The starting design was a 77-residue helical minibinder set against a YcnI-like domain-containing protein. It lay across several strands of the target and a neighbouring loop, making contact through its first helix, its fourth helix and the loop leading into that helix. Everything described here, structures and outcomes alike, came from structure prediction, and real binding may differ.

Target sequence: MNKYLLSAGAFFIGTSAAFAHITLETQEAPVGSTYKAVLRVPHGCEGKATTAVRVQIPEGAISVKPMPKPGWTLQTKKGRYEKSYQLYGEAVTSGVKEVDWSGGSLPDEFYDEFVFRGTLAADLPAGETLYFPVVQECEGAAERWIEIPAAGQDEDALENPAPGLKLLPKK

Starting binder: MDIKAILDELDRLPPEEREIRIRELKEEFRRAIERIVRDPEDRARAFELLDRAFIPDGFLYYVTLYRLVQLLEAAQQ

Modelled complex:
């Protein structure tokens, strides 16, 4: 028992890195559902304040609406989706592809959240992970949470993983 | 190849200098793809990624560049 508890000492390796990363608050959701994405920002870049949070919306997250944030400028970039999706019997072929909050200041010692809502397309592959790459800009520095594991790659080994959402089967 | 260093450099360059540097990087990547990627289908995918990696449309090229570097690193094994 104690030898196997000592091998669980790997929990020391993961704790600091997890607190450093931008992550989603809810990390799993069913395909076909409305999903509220809460990006957790636990600190700045190299001790500097966060001044922008930019999010790439992956294919299959559709009908995205970001939440305005007091003290920040919110902009979106819209585009065509690669596929036509069906939502409530209607074709959805375009929408928000990037969400940008900028012009604010989140000091390194404070925590904040950046929020958007959307729909997870019903034909997304359950059992896979959907990634939301994030660029965090600070004064004179940046952290780029853009790494996506290759097939079979240990996601815990990535230095700057993109926030991930495990796709569950449709309810 | 150090993606963070590349992106940090591009982000701090003025637009005209950034455009010149991007042209240089594209040629460096083109030669690397030709040298490293042997499989024709993978090579075609690498060139498609390269064509999109430096289109300044939001931050989309950051992720595309990451994917291209990931493909090159896998091909070197």
């Amino acid at each position: 028992m104690n030898k196997y508890l000592l091998s669980a000492g790997a929990f020391f390796i993961g704790t600091s890195a997890a607190f450093a990363h931008i992550t989603l608050e809810t990390q799993e959701a069913p395909v076909g559902s409305t999903y509220k994405a809460v990006l957790r920002v636990p600190h700045g870049c190299e001790g500097k304040a966060t001044t922008a949070v930019r999010v790439q919306i992956p294919e299959g997250a559709i009908s995205v609406k970001p939440m305005p944030k007091p003290g920040w400028t919110l902009q979106t970039k819209k585009g065509r989706y690669e596929k036509s999706y069906q939502l409530y019997g209607e074709a959805v072929t375009s929408g928000v592809k990037e969400v940008d909050w900028s012009g604010g200041s989140l000091p390194d010692e404070f925590y904040d959240e950046f929020v958007f809502r959307g729909t997870l397309a019903a034909d997304l592959p359950a059992g896979e992970t959907l990634y939301f790459p994030v660029v965090q800009e600070c004064e004179g520095a940046a952290e780029r949470w853009i790494e996506i594991p290759a097939a079979g790659q240990d996601e815990d080994a990535l230095e700057n993983p993109a926030p991930g959402l495990k796709l569950l089967p449709k309810k | 190849m150090d993606i963070k260093a590349i992106l940090d450099e591009l982000d701090r360059l003025p637009p005209e200098e950034r455009e010149i540097r991007i042209r240089e990087l594209k040629e460096e990547f083109r030669r690397a793809i030709e040298r490293i990627v042997r499989d024709p289908e993978d090579r075609a995918r690498a060139f498609e990624l390269l064509d999109r990696a430096f289109i300044p449309d939001g931050f989309l090229y950051y992720v595309t560049l990451y994917r291209l570097v990931q493909l090159l690193e896998a091909a070197q094994q």

On helix 1, the binder's D8 and D11 formed salt bridges with target R144, while L7 packed against that arginine and K4 placed another positive charge near it. In the loop, binder F59 lay across target R54, V55, Q56, E98, P133 and V135 and made a backbone hydrogen bond to E98, and L60 rested on Q56. On helix 4, Y62 touched target V135 and R144, V63 touched Q56, P133 and I146, and Y66 touched E147 and I148. Binder Q70 hydrogen bonded to the backbone of target I148.

Mutations below are all in the binder, and each variant was compared with its parent, the best design up to that point.

The first variant combined D57E and Q70L, and the calculation disfavored it. It had no reliable pose, so only the parent's contacts offered clues. D57 had just grazed target K77, and glutamate kept its charge on a longer side chain. Leucine, however, could not replace the hydrogen bond from Q70 to the target's I148 backbone, which may have been part of the cost.

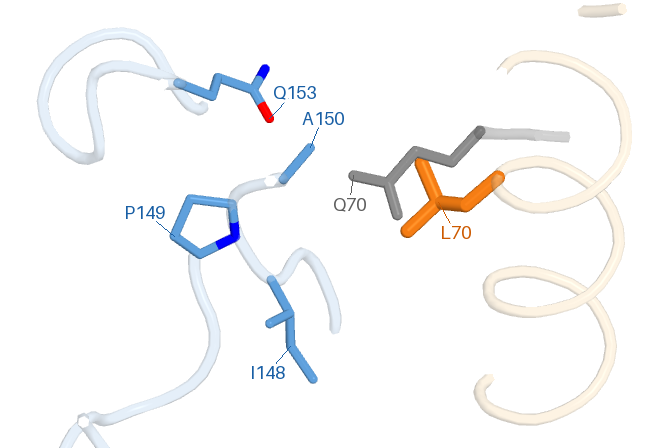
Q70L near target I148, P149, A150 and Q153, with the old side chain in gray, the new one in orange and target residues in blue. These views use one predicted model apiece and draw its polar contacts as dashes; the description keeps to bonds found in a majority of the models.

With D8A, F59Y, L60Q and V63R together, the modelled interface deteriorated sharply, and the binder could not be placed with confidence. Alanine removed the acid that paired position 8 with target R144, tyrosine added a hydroxyl to a closely packed ring, and glutamine replaced the leucine on target Q56. Arginine put a long, charged side chain where valine had met target P133 and I146. Any of these could have contributed.

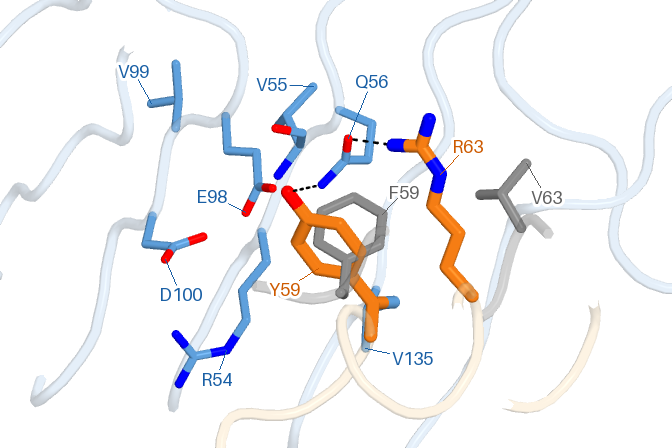
F59Y and V63R, shown with target residues including R54, Q56, E98 and V135.

K4M with R67H was predicted to bind more weakly, again without a dependable pose. On charge alone, removing a lysine from beside target R144 should have helped, and R67 on helix 4 had only brushed target I148. The old contacts did not explain this result.

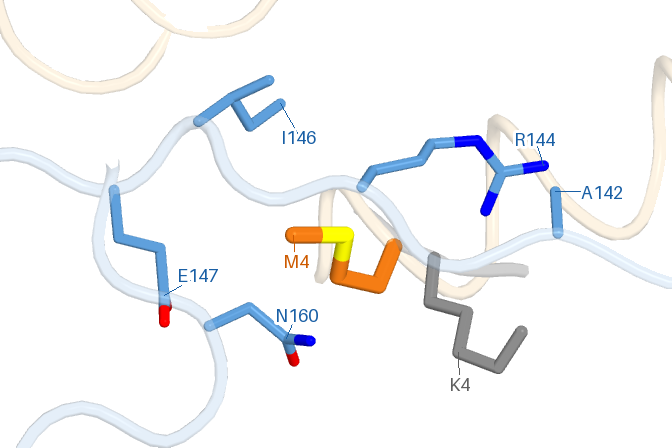
K4M beside target R144, I146 and E147.

The next variant, L7D plus G58E, was strongly disfavored and yielded no trustworthy pose. An aspartate near target R144 might seem complementary, but it gave up the leucine's nonpolar packing in a helix that already had acids there. G58 had lightly touched target K77 and E98, so glutamate could have crowded the loop or been repelled by E98.

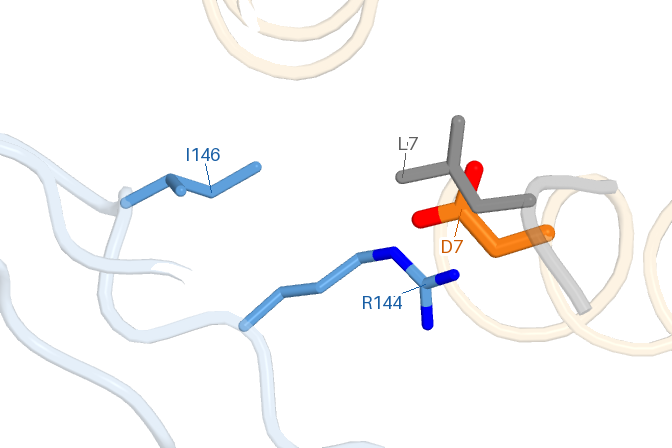
L7D with target R144 and I146.

I3L and Y61N came next, and the modelled interface improved greatly. Neither original residue had held a steady contact, and the replacements touched only lightly, L3 on target I146 and N61 on target Q56. More changed around them. Binder L60 and Y62 gained backbone hydrogen bonds to target Q56, and Y62 also packed against it, while F59 lost its contacts with target R54, V55 and V135. The smaller residue at 61 may have let the loop settle around Q56, though the two mutations were not tested separately. This variant became the parent.

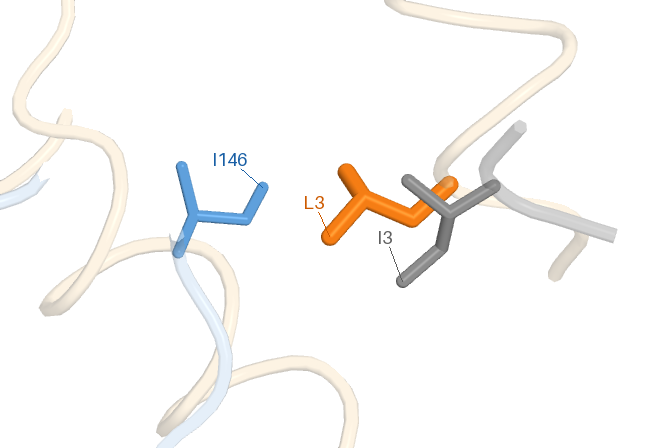
I3L next to target I146.

Adding F59W and N61P gave a design predicted to bind much more weakly. The binder shifted, and W59 lay on target R54 and D100, whereas F59 had packed on Q56. P61 made no steady contact. The backbone hydrogen bonds from L60 and Y62 to target Q56 disappeared, as did a salt bridge that the parent had made between R52 on helix 3 and target E82. Proline restricts the backbone and lacks an amide hydrogen, so it could have distorted the loop, but the bulkier ring at 59 was also a suspect.

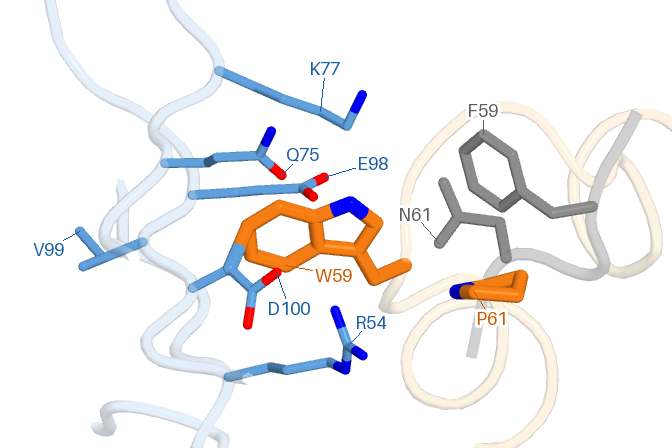
F59W and N61P, with the old binder laid onto the new pose, near target R54, K77, E98 and D100.

When F59W was paired with P14S instead, the calculation favored it. W59 kept the packing on target Q56, extended it to K77 and hydrogen bonded to E98, although binder V63 lost contact with target I146. Tryptophan suits such a site because its broad ring can lie against the hydrocarbon portions of polar side chains while its ring NH donates a hydrogen bond. Position 14 had no steady target contact before or after, making W59 the likelier source of the gain and proline the likelier problem in the previous variant. Both mutations were carried forward.

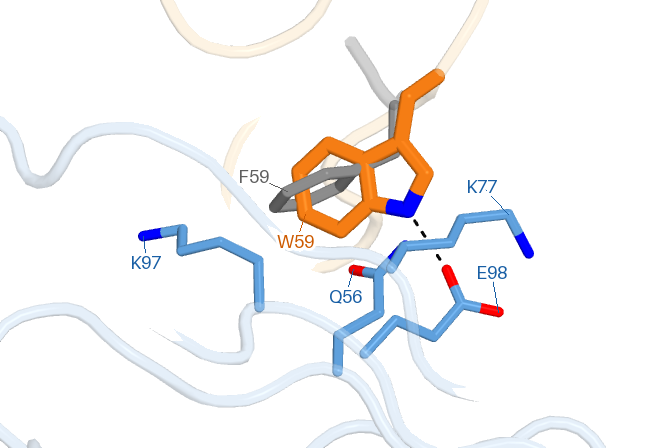
F59W among target Q56, K77, K97 and E98.

On that parent, K4F with N61Y made the modelled interface much worse. F4 packed on target I146 and E147, where lysine had only skimmed R144, and Y61 packed on target K97, where asparagine had skimmed Q56. The added packing therefore did not pay off, and the contacts gave no clear reason why.

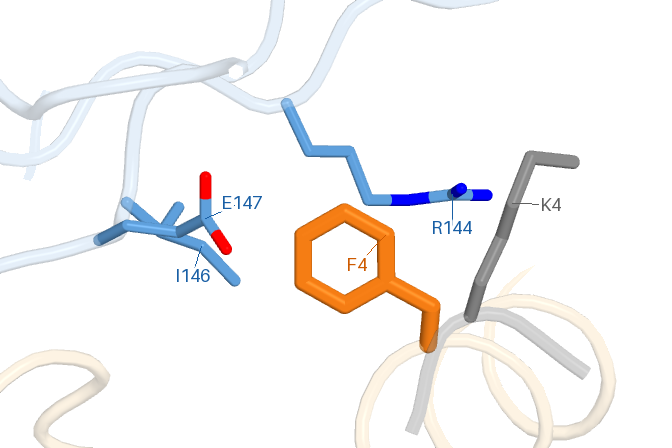
K4F alongside target R144, I146 and E147.

A variant carrying L3I, A32E, W59F and N61Y was heavily disfavored. Three of these restored starting residues, while position 32 on helix 2 stayed clear of the target. F59 spread back over target R54, V55, Q56, E98 and V135, giving up the tryptophan's contact with K77 and its hydrogen bond to E98. I3 and Y61 held no steady contacts. Binder V63 regained target I146, but R52 lost its salt bridge to target E82. Tyrosine at 61 had now appeared in two large setbacks, suggesting that it suited this loop poorly.

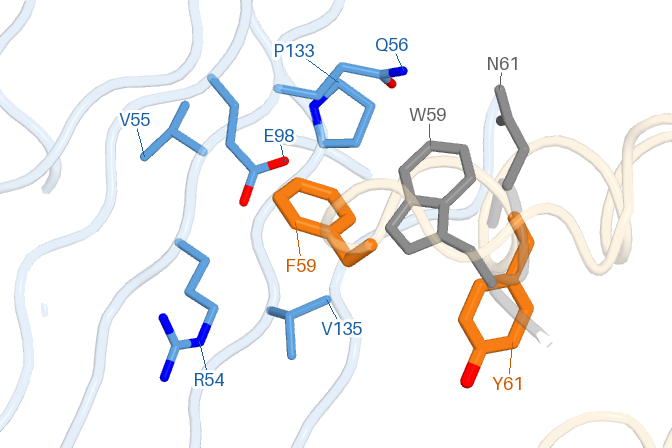
W59F and N61Y, with the old binder laid onto the new pose, near target R54, V55, Q56, E98 and V135.

V63A and E73K left predicted binding about the same. Valine had packed on target P133 and I148, and alanine kept only I148. Binder Q70 also lost its hydrogen bond to the I148 backbone, while position 73 made no steady contact with either charge. Apparently neither the larger side chain at 63 nor that hydrogen bond was essential here. The parent was retained.

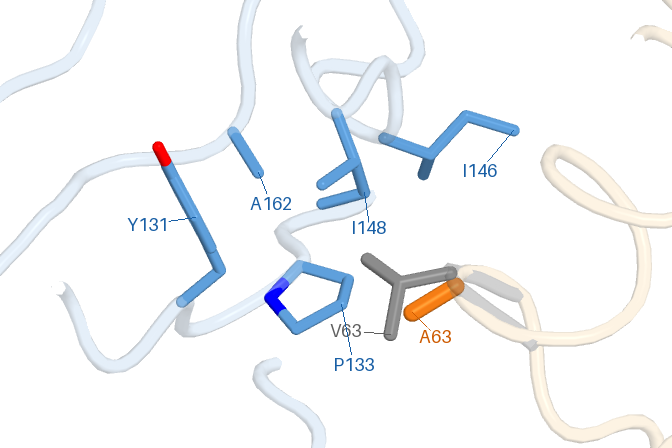
V63A facing target P133, I146 and I148.

Combining D11G with R52H caused a large deterioration in the modelled interface. G11 lost the salt bridge to target R144, and H52 only grazed target E82, with which arginine had paired. Histidine is shorter than arginine and mostly uncharged, and glycine both removes the acid and tends to destabilize a helix. The lost charge pairs were a plausible cause, though their shares could not be separated.

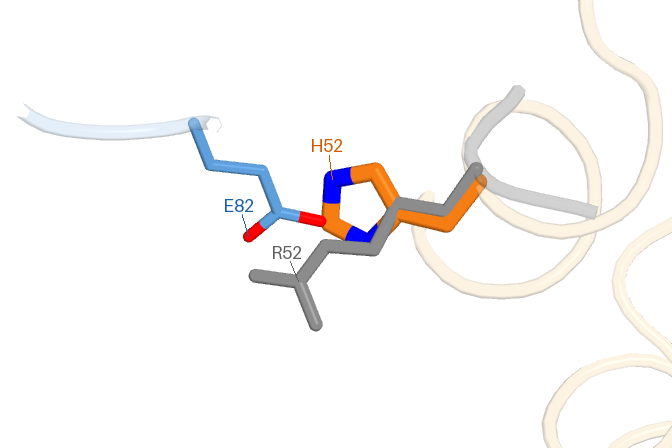
R52H opposite target E82.

The set I55Q, V63A, R67Q and Q76A was predicted to bind more tightly and became the new parent. Q55 made slight contact with target K97, which binder W59 now packed against as well. A63 again kept target I148 and gave up P133, and Q70 again lost its hydrogen bond. Q67 packed on I148 as arginine had, and position 76 remained out of contact. Since V63A had been part of a neutral variant, the gain may have come from the loop's closer fit to K97 or from removing the charge beside nonpolar I148.

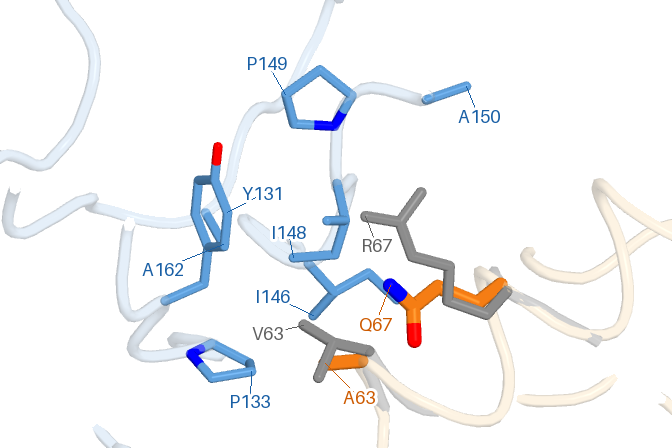
V63A and R67Q near target P133, I146, I148 and P149.

T64A, tried alone, improved the modelled interface and was kept. Neither threonine nor alanine made steady contact with the target, so contacts did not account for the gain. Alanine favors helices more than threonine does and may have steadied this part of helix 4.

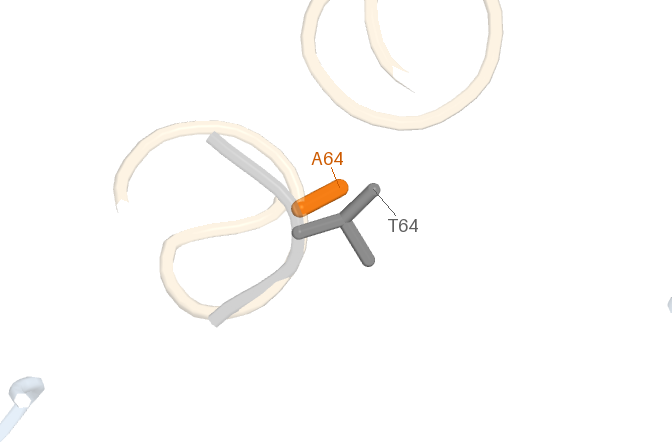
T64A, with no target residue close enough to be drawn.

The calculation disfavored A63D with Y66Q. D63 packed on target I148, where alanine had lightly touched Q56, P133 and I148. Q66 kept the tyrosine's contacts with target E147 and I148 and added hydrogen bonds to the backbone of I146 and I148. Elsewhere, binder W59 gained packing on target E98 and Y62 on P133, and Q70 recovered its hydrogen bond. The cost of stripping water from an aspartate beside nonpolar residues, or the loss of the aromatic ring, may have outweighed these additions.

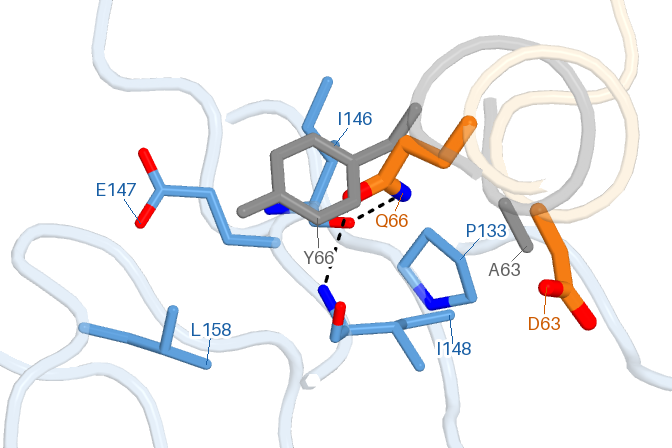
Y66Q and A63D against target P133, I146, E147, I148 and L158.

L7R on its own was predicted to bind far more weakly. The arginine still packed on target R144 but brought a positive charge right up to it, and binder K4 was no longer close to R144. Repulsion was the likely cause. Together with the earlier variant containing L7D, this suggested that position 7 was best left nonpolar.

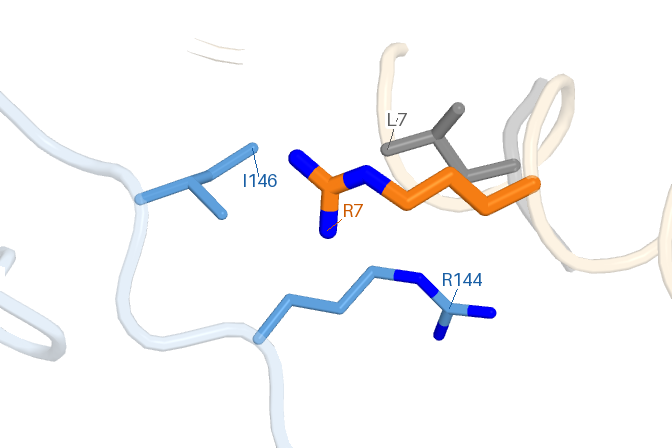
L7R next to target R144 and I146.

With Y62Q, the modelled interface deteriorated. Tyrosine had packed across target Q56, V135 and I146 and made a backbone hydrogen bond to Q56, whereas glutamine kept only the I146 contact. Binder L60 also lost its backbone hydrogen bond to Q56, and R52 its packing on target E82. New contacts from binder N61 (a hydrogen bond to Q56), A63 (packing on P133) and Y66 (packing on I146) did not compensate. The ring probably both covered the target surface and held the adjoining loop in place.

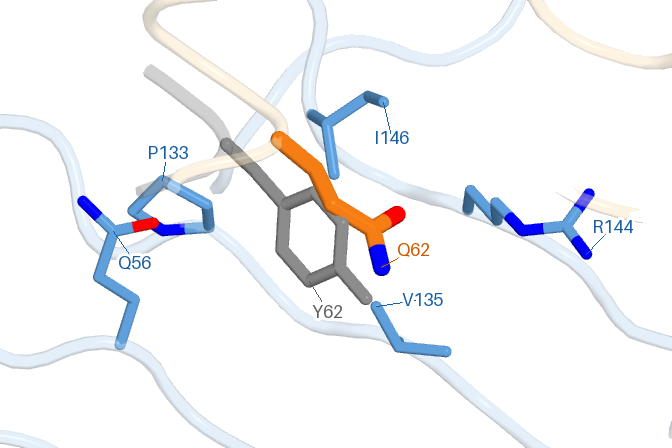
Y62Q among target Q56, P133, V135, R144 and I146.

The best design overall was therefore the T64A variant, which carried I3L, P14S, I55Q, F59W, Y61N, V63A, T64A, R67Q and Q76A. It had a confidently modelled interface and was predicted to bind much more tightly than the start.

Final binder: MDLKAILDELDRLSPEEREIRIRELKEEFRRAIERIVRDPEDRARAFELLDRAFQPDGWLNYAALYQLVQLLEAAAQ

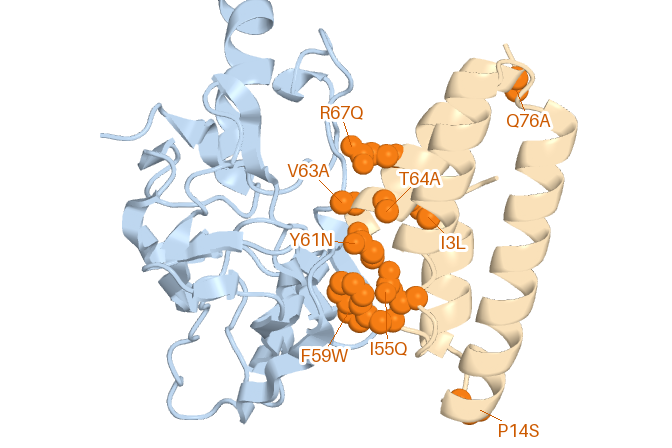
The final complex, with the target in pale blue, the binder in pale orange and side chains that differ from the start as orange spheres.

For this target, the predictions favored a binder loop whose backbone at 60 and 62 hydrogen bonded to target Q56, with aromatic side chains close by. Tryptophan at 59 packed on target Q56, K77 and K97 and hydrogen bonded to E98, while tyrosine at 62 covered Q56, V135 and I146. Another tyrosine at 66 lay on target E147 and I148. Around target R144, the favored arrangement was a nonpolar leucine at binder position 7 with acids at 8 and 11. The other charge pairs in the best design were binder R52 with target E82 and binder D57 with target K77. Asparagine at 61 and alanine at 63 and 64 completed the pattern, though only position 64 was tested alone.

The clearest things to avoid, according to the calculation, were a positive charge at binder position 7 and the loss of the ring at 62. Proline or tyrosine at 61, charged residues at 63 and the removal of salt bridges to target R144 or E82 also appeared only in disfavored variants, though always alongside other mutations.